Side-chain requirements for a minibinder against a Paenibacillus DinB-like protein

A binder for the DinB-like domain-containing protein of Paenibacillus faces a largely helical surface on which hydrophobic side chains are interspersed with acidic and basic ones. The chemical problem is to exclude water from the former while leaving the latter solvated or suitably paired. Every structure and binding outcome described here is computed rather than measured.

Target sequence, which may be one domain of the protein: MEIELEVIQSMLVKFKSEGKWTLQAISQLSEEDITWSPNQESNSIANLVAHIRGCVHSRIETIFYDIADSRDRDKEFEYGLKMSIEEAYNMTKESFDIIIQYLEHLSFNPNLLLSQPFTNRPLLYSVK

Starting sequence of the 64-residue minibinder: SLKEWFELVKEHAKKYGKEAANMLDQAYFLFEILKKVSPDESEETKEEVEEELIELMKEFGVNQ

A model of the two together, with the target as the first chain:
């Protein structure tokens, strides 16, 4: 097996596992648990879910699939961001589905890791 | 494990040199997502892999 496929498959296995575990964890939380943060400078679970979805939008949907950028990063870190269990679950599922589909796309075309430049890609801001 | 995955990333970069730039950029993106969602990896391991990945990206000219 080519090393490119091993890299892709390792990440695919990891994201499938982490996605399943994360969704199971969210389904066991209360809405208060999802919204809660200890102070204005600490992220809640709602913040994390929104931030991951924004990262996936910027790096996969916009940069790789050329979908128009609709991300509002500041909203992802809003103190007291409210999110129902259903919203958190669906948003998280979207994030992992997009990542998994992207990795599957790469597994059919592993040379994309080598040959496709990322013009106009965001730097650290999009993922941090 | 995260360290096992990173060994594969290093092996790929050694094979392709500067042509690995896109792979390294995507590896960093995916690593940052896993850092946020993976409770079974220690913070020490996450920090070690992050530092090494950033050094590898510098070696091959990848902007972060």
């Amino acid at each position: 097996m080519e090393i490119e496929l091993e890299v892709i498959q390792s990440m695919l296995v990891k994201f499938k596992s982490e996605g399943k575990w994360t969704l199971q964890a969210i389904s066991q939380l209360s809405e208060e648990d999802i919204t809660w943060s200890p102070n204005q400078e600490s992220n809640s679970i709602a913040n994390l879910v929104a931030h991951i979805r924004g990262c996936v939008h910027s790096r996969i949907e916009t940069i790789f699939y050329d979908i128009a950028d609709s991300r509002d990063r500041d909203k992802e870190f809003e103190y007291g961001l409210k999110m129902s269990i259903e919203e958190a679950y669906n948003m998280t599922k979207e994030s992992f589905d997009i990542i998994i589909q992207y990795l599957e796309h790469l597994s059919f075309n592993p040379n994309l890791l080598l040959s496709q430049p990322f013009t106009n890609r965001p730097l650290l801001y999009s993922v941090k | 494990s995260l360290k096992e995955w990173f060994e594969l990333v290093k092996e790929h970069a050694k094979k392709y040199g500067k042509e690995a730039a896109n792979m390294l950029d995507q590896a960093y993106f995916l690593f940052e997502i896993l850092k946020k969602v993976s409770p079974d990896e220690s913070e020490e391991t996450k920090e070690e892999v992050e530092e090494e990945l950033i050094e590898l990206m510098k070696e091959f000219g990848v902007n972060q």

The binder has three helices. Helix 1 lies against the target's N-terminal helix, helix 2 runs across the middle of the site, and helix 3 contributes a salt bridge. Each candidate is made from the baseline, the best design so far, and is compared with it. Mutations always refer to binder residues.

For the K15D/E32I candidate, predicted binding deteriorates sharply. In the baseline, binder K15 in helix 1 only grazes target I3 and E4, while binder E32 in helix 2 rests against target V127 and forms a salt bridge with K128. The candidate cannot be placed reliably on the target. An aspartate near the target's acidic N-terminus may be repelled, and an isoleucine may suit the neighbourhood of target K128 poorly, but the two effects are not separated. Neither mutation is kept.

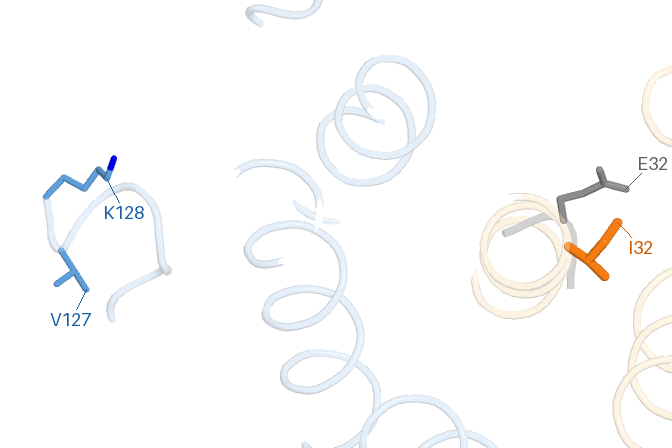
Binder mutation E32I beside target V127 and K128, with the old side chain in gray, the new one in orange and target residues in blue. Each close-up shows one of several predicted models, with close polar atoms joined by dashes; the text counts only contacts that most of the models share.

The model indicates that M23F leaves the interface about as strong as before. Binder M23 in helix 2 contacts target L113 and shares a backbone hydrogen bond with it. Phenylalanine keeps the contact and also reaches target V7, but the hydrogen bond is no longer seen. These changes may offset each other, and the baseline stands.

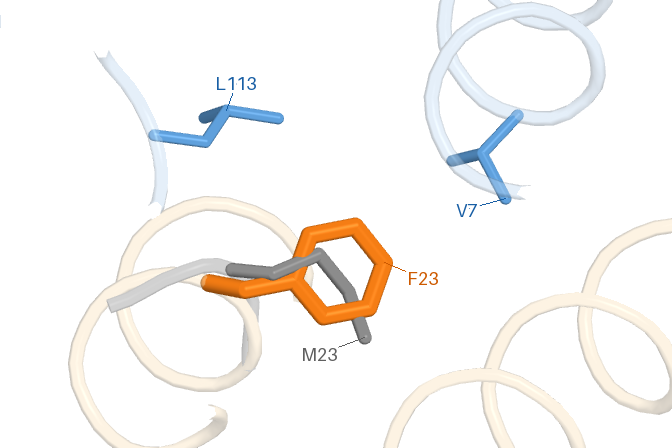
Binder mutation M23F with target V7 and L113.

F29K reads as a loss for predicted binding. Binder F29 in helix 2 sits among target C55, V56, R59, I60 and V127, and no dependable complex emerges with lysine there. The likely reason is that a positive charge replaces an aromatic ring in a mostly nonpolar recess, next to an arginine. Phenylalanine is retained.

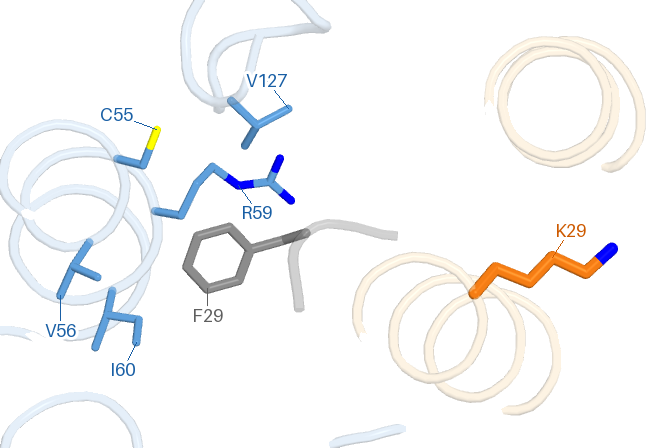
Binder mutation F29K, superimposed on the earlier design's pose, with target C55, V56, R59, I60 and V127.

With F31S, relative to the baseline, computed binding deteriorates. Binder F31 in helix 2 makes only marginal contact with target M11, yet the serine candidate has no well-defined binding mode. Direct contacts do not explain this. The ring may support the binder's own fold, and the mutation is discarded.

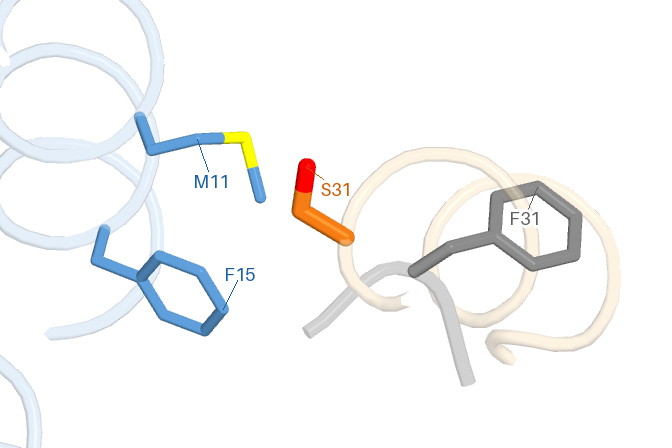
Binder mutation F31S, superimposed on the earlier design's pose, with target M11 and F15.

For the N63W candidate, binding is predicted to persist essentially unchanged. Binder N63, in the C-terminal tail, merely brushes target L123, and tryptophan finds no lasting partner. Binder E32 also loses its contact with target V127. A large hydrophobic group apparently adds nothing without a surface to cover, and the baseline remains.

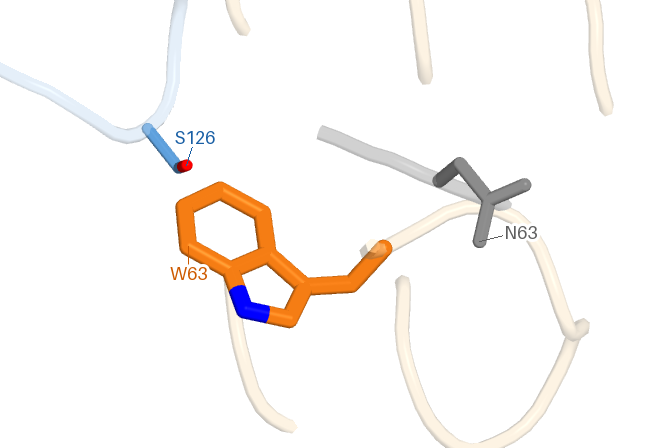
Binder mutation N63W near target S126, with the old binder superimposed on the new pose.

According to the model, E32D leaves the strength of the interface about the same. The shorter aspartate gives up the glutamate's contact with target V127 and its salt bridge to K128. Among the accompanying shifts, binder K35 is no longer close to the like charge of target K128, and binder I33 exchanges target I52 for I99. The salt bridge thus seems either dispensable or compensated. The mutation is not adopted.

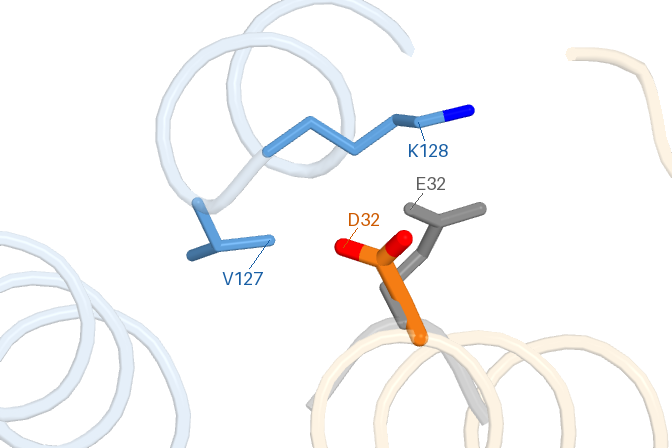
Binder mutation E32D with target V127 and K128.

I33P amounts to a large loss for predicted binding. Binder I33 lies against target F15 and I52, and the proline candidate yields no trustworthy arrangement of the two chains. Proline lacks the amide hydrogen needed within a helix, so it probably distorts helix 2 as well as removing hydrophobic contact. Isoleucine stays.

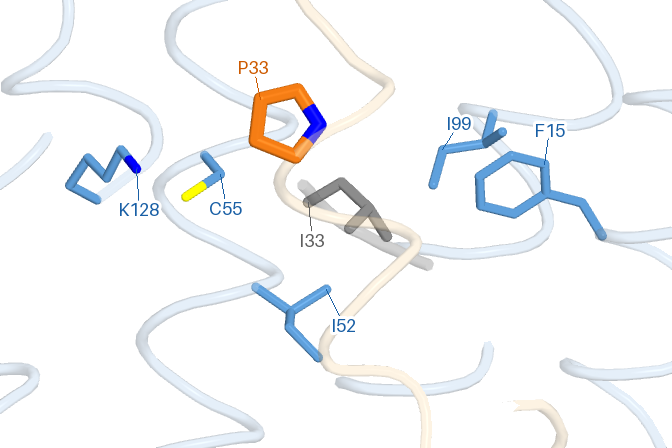
Binder mutation I33P, superimposed on the earlier design's pose, with target F15, I52, C55, I99 and K128.

With E19K, relative to the baseline, computed binding improves greatly. Either residue at this helix 2 position only skims target L113 and L114, so its own contacts do not account for the gain. Elsewhere, binder W5 meets target V7, binder A21 meets target P117 and binder N22 hydrogen-bonds to target S115, while binder L8 leaves target I3. Reversing the charge may make the binder more compatible with a target that is acidic overall, or may help its helices settle. E19K enters the baseline.

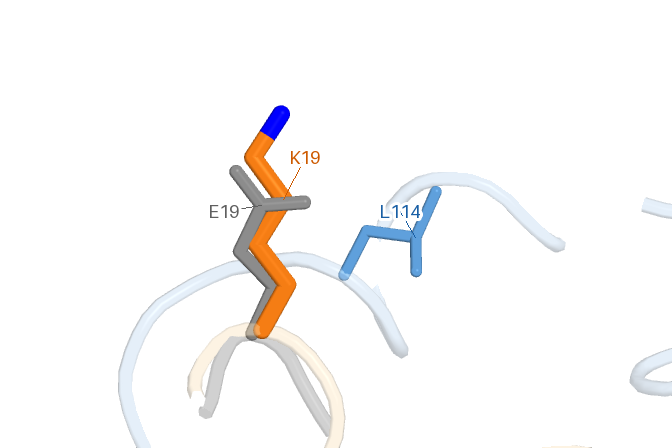
Binder mutation E19K with target L114.

For the L34I candidate, binding is expected to deteriorate. Both isomers at this helix 2 position contact target M11, K14 and F15. However, binder W5 loses target V7 and binder N22 loses target S115 and F118, although binder L8 and F29 gain contacts. Branching closer to the backbone may shift how the helix sits, with consequences well beyond the mutated residue. Leucine is retained.

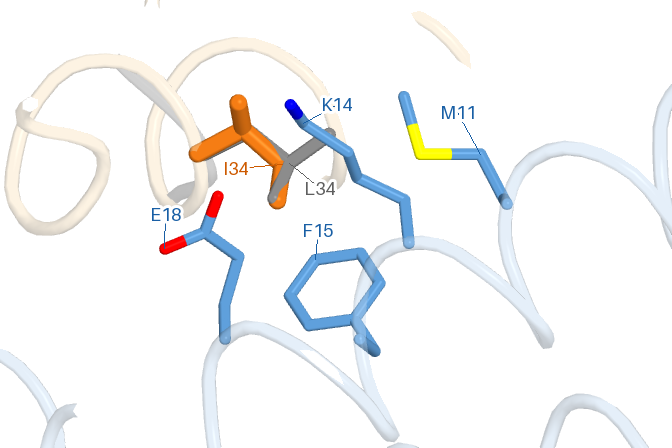
Binder mutation L34I with target M11, K14, F15 and E18.

The model indicates that I33M/Q64V severely weakens the interface. In this baseline, binder I33 contacts target F15 and C55, and the terminal binder residue Q64 forms backbone hydrogen bonds with target L123 and L124. The candidate has no reliable docked position. Flexible methionine may fill the hydrophobic site less well, or valine may disturb the tail's backbone pairing. The cause is unresolved, and both are dropped.

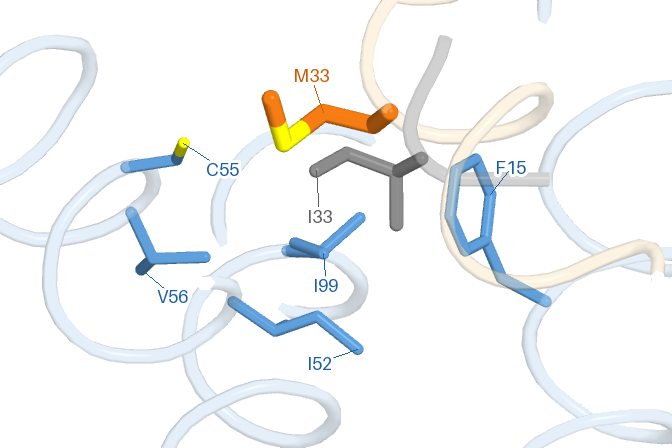
Binder mutation I33M with target F15, I52, C55, V56 and I99.

N63S/Q64E registers as a large loss for predicted binding. Binder N63 hydrogen-bonds to the backbone of target N120 in this baseline, alongside the pairing of binder Q64 with target L123 and L124. Neither replacement holds a steady contact, which suggests that the tail has come loose. Position 64 is altered in both this candidate and the preceding one, but never alone, so its role remains an inference. The baseline stands.

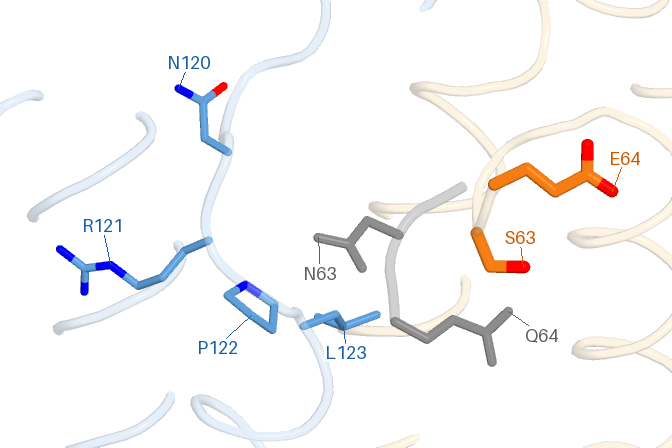
Binder mutations N63S/Q64E with target N120, R121, P122 and L123.

With V37T/P39A, relative to the baseline, computed binding deteriorates. Binder V37, at the end of helix 2, contacts target E18 and F96, whereas threonine keeps only F96. In the following loop, binder P39 scarcely reaches target E18, and alanine instead rests on target W21. Binder W5, Q26 and L30 also lose contacts. A hydroxyl beside an aromatic ring and a more flexible loop are both plausible costs, and neither mutation is kept.

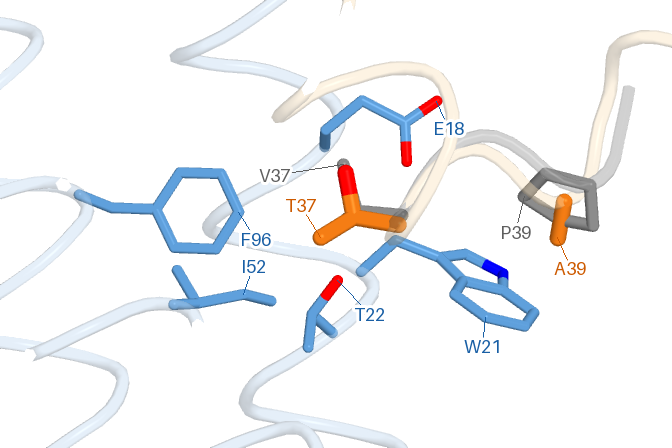
Binder mutations V37T/P39A with target E18, W21, T22, I52 and F96.

For the H12A candidate, binding is predicted to improve. Binder H12 in helix 1 contacts target I3 and E4 and hydrogen-bonds to E4, while alanine retains only I3. Binder L8 regains target I3 and binder K15 forms a salt bridge with target E2, although the contacts that appeared with E19K are lost. A small residue that favors helices may let helix 1 seat more comfortably, outweighing an exposed hydrogen bond. H12A is carried forward.

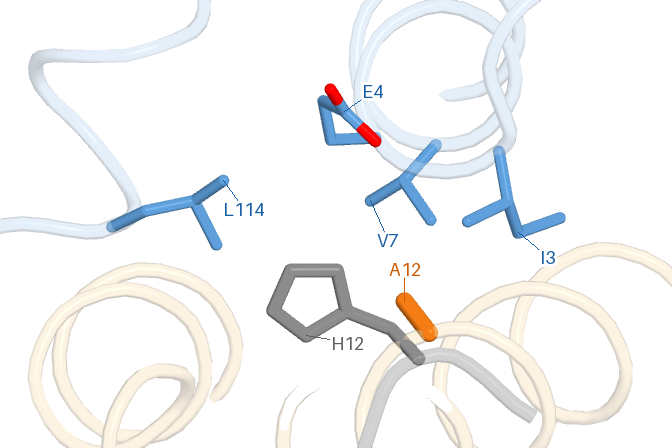
Binder mutation H12A with target I3, E4, V7 and L114.

According to the model, E11I/P39E strengthens the interface. Binder position 11 in helix 1 contacts target I3 before and after, but isoleucine offers it a fully nonpolar partner. Binder P39 rests on target W21 in this baseline, whereas glutamate only approaches target E18, and binder Q26 gains contact with target F118. Better hydrophobic matching is a reasonable explanation, but neither mutation can be credited separately. Both join the baseline.

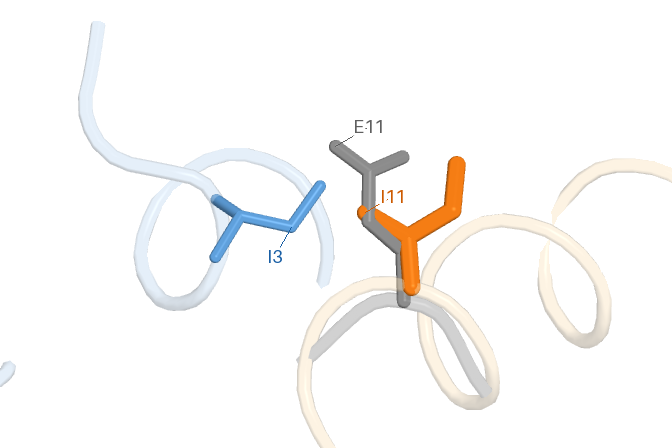
Binder mutation E11I with target I3.

D25K reads as a large loss for predicted binding. Binder D25 in helix 2 forms a salt bridge with target R59 and contacts L123, while lysine makes only glancing contact with target F118. Binder N22 also leaves target P117 and F118, and binder Y28 loses its hydrogen bond to target K128. Replacing attraction to the arginine with repulsion probably loosens this whole region. Aspartate is retained.

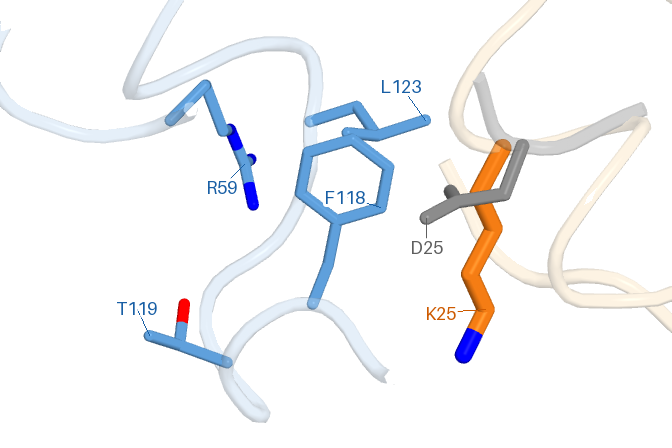
Binder mutation D25K with target R59, F118, T119 and L123.

With Y16K, relative to the baseline, computed binding deteriorates. Binder Y16 in helix 1 lies against target E4 and L114 and hydrogen-bonds to E4. Lysine still touches target L114 and forms a salt bridge with E4, but binder N22 and Q26 rearrange, the latter trading target L113 and F118 for a hydrogen bond to R59. The new charge pair apparently cannot substitute for the broad, rigid ring, and tyrosine stays.

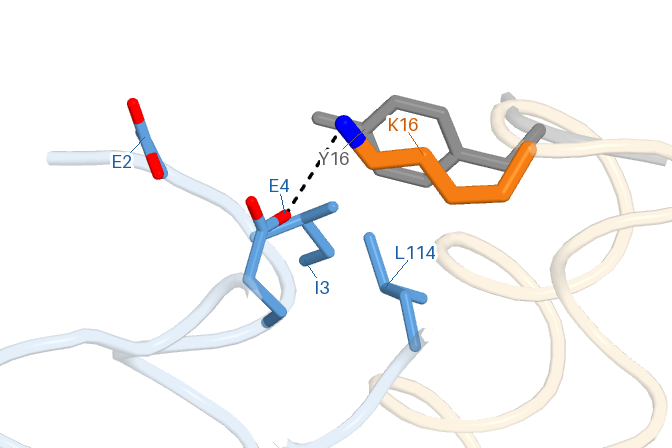
Binder mutation Y16K with target E2, I3, E4 and L114.

For the D40A candidate, binding is expected to remain much the same. Binder D40, in the loop after helix 2, lies near the like charge of target E18, with which alanine has little contact. The repulsion is perhaps already screened by water, leaving little to gain from its removal. The baseline is unchanged.

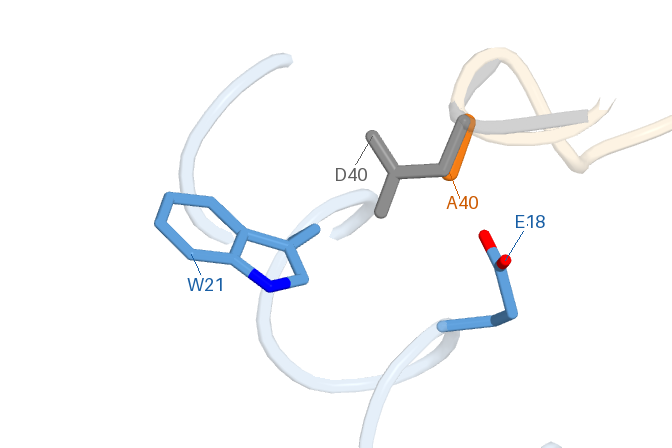
Binder mutation D40A with target E18 and W21.

The best design overall carries E11I/H12A/E19K/P39E. Its predicted binding is far better than that of the starting design, and its interface is modelled with confidence.

Final sequence: SLKEWFELVKIAAKKYGKKAANMLDQAYFLFEILKKVSEDESEETKEEVEEELIELMKEFGVNQ

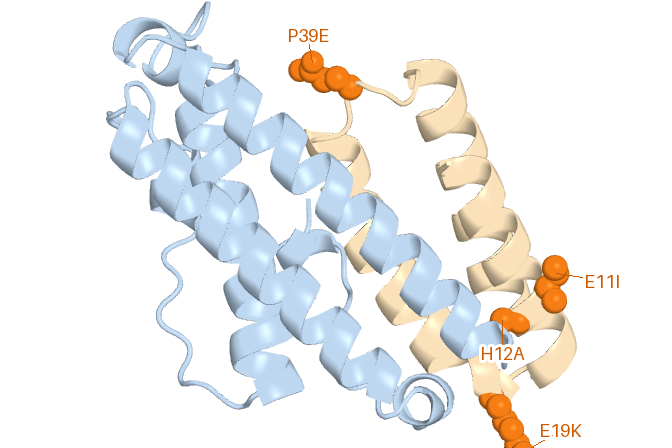
The whole final complex, with the target in pale blue, the binder in pale orange and the side chains that differ from the start as orange spheres.

The predictions favor a binder with an unbroken hydrophobic face on helix 2. Binder F29 supplies an aromatic ring to target C55, I60 and V127, binder L30, I33 and L34 surround target F15, and binder V37 covers target F96. Charge at position 29 and proline at 33 are disfavored, and even isoleucine at 34 is a poorer fit. Binder F31 is worth preserving despite its slight contact. Beside this face, the predictions prefer aspartate at position 25, opposite target R59, and lysine over glutamate at 19.

On helix 1, the predictions favor a small residue at position 12 and tyrosine over lysine at 16. Isoleucine at 11, facing target I3, is supported only in combination with glutamate at 39. The tail is best left able to pair with the target backbone around L123 and L124. Added bulk at binder position 23 or 63, a shorter acid at 32 and removal of the charge at 40 bring no predicted benefit. The models thus favor keeping the hydrophobic face and its neighbouring salt bridge to target R59 intact, and seeking gains through size and charge at the edges of the interface.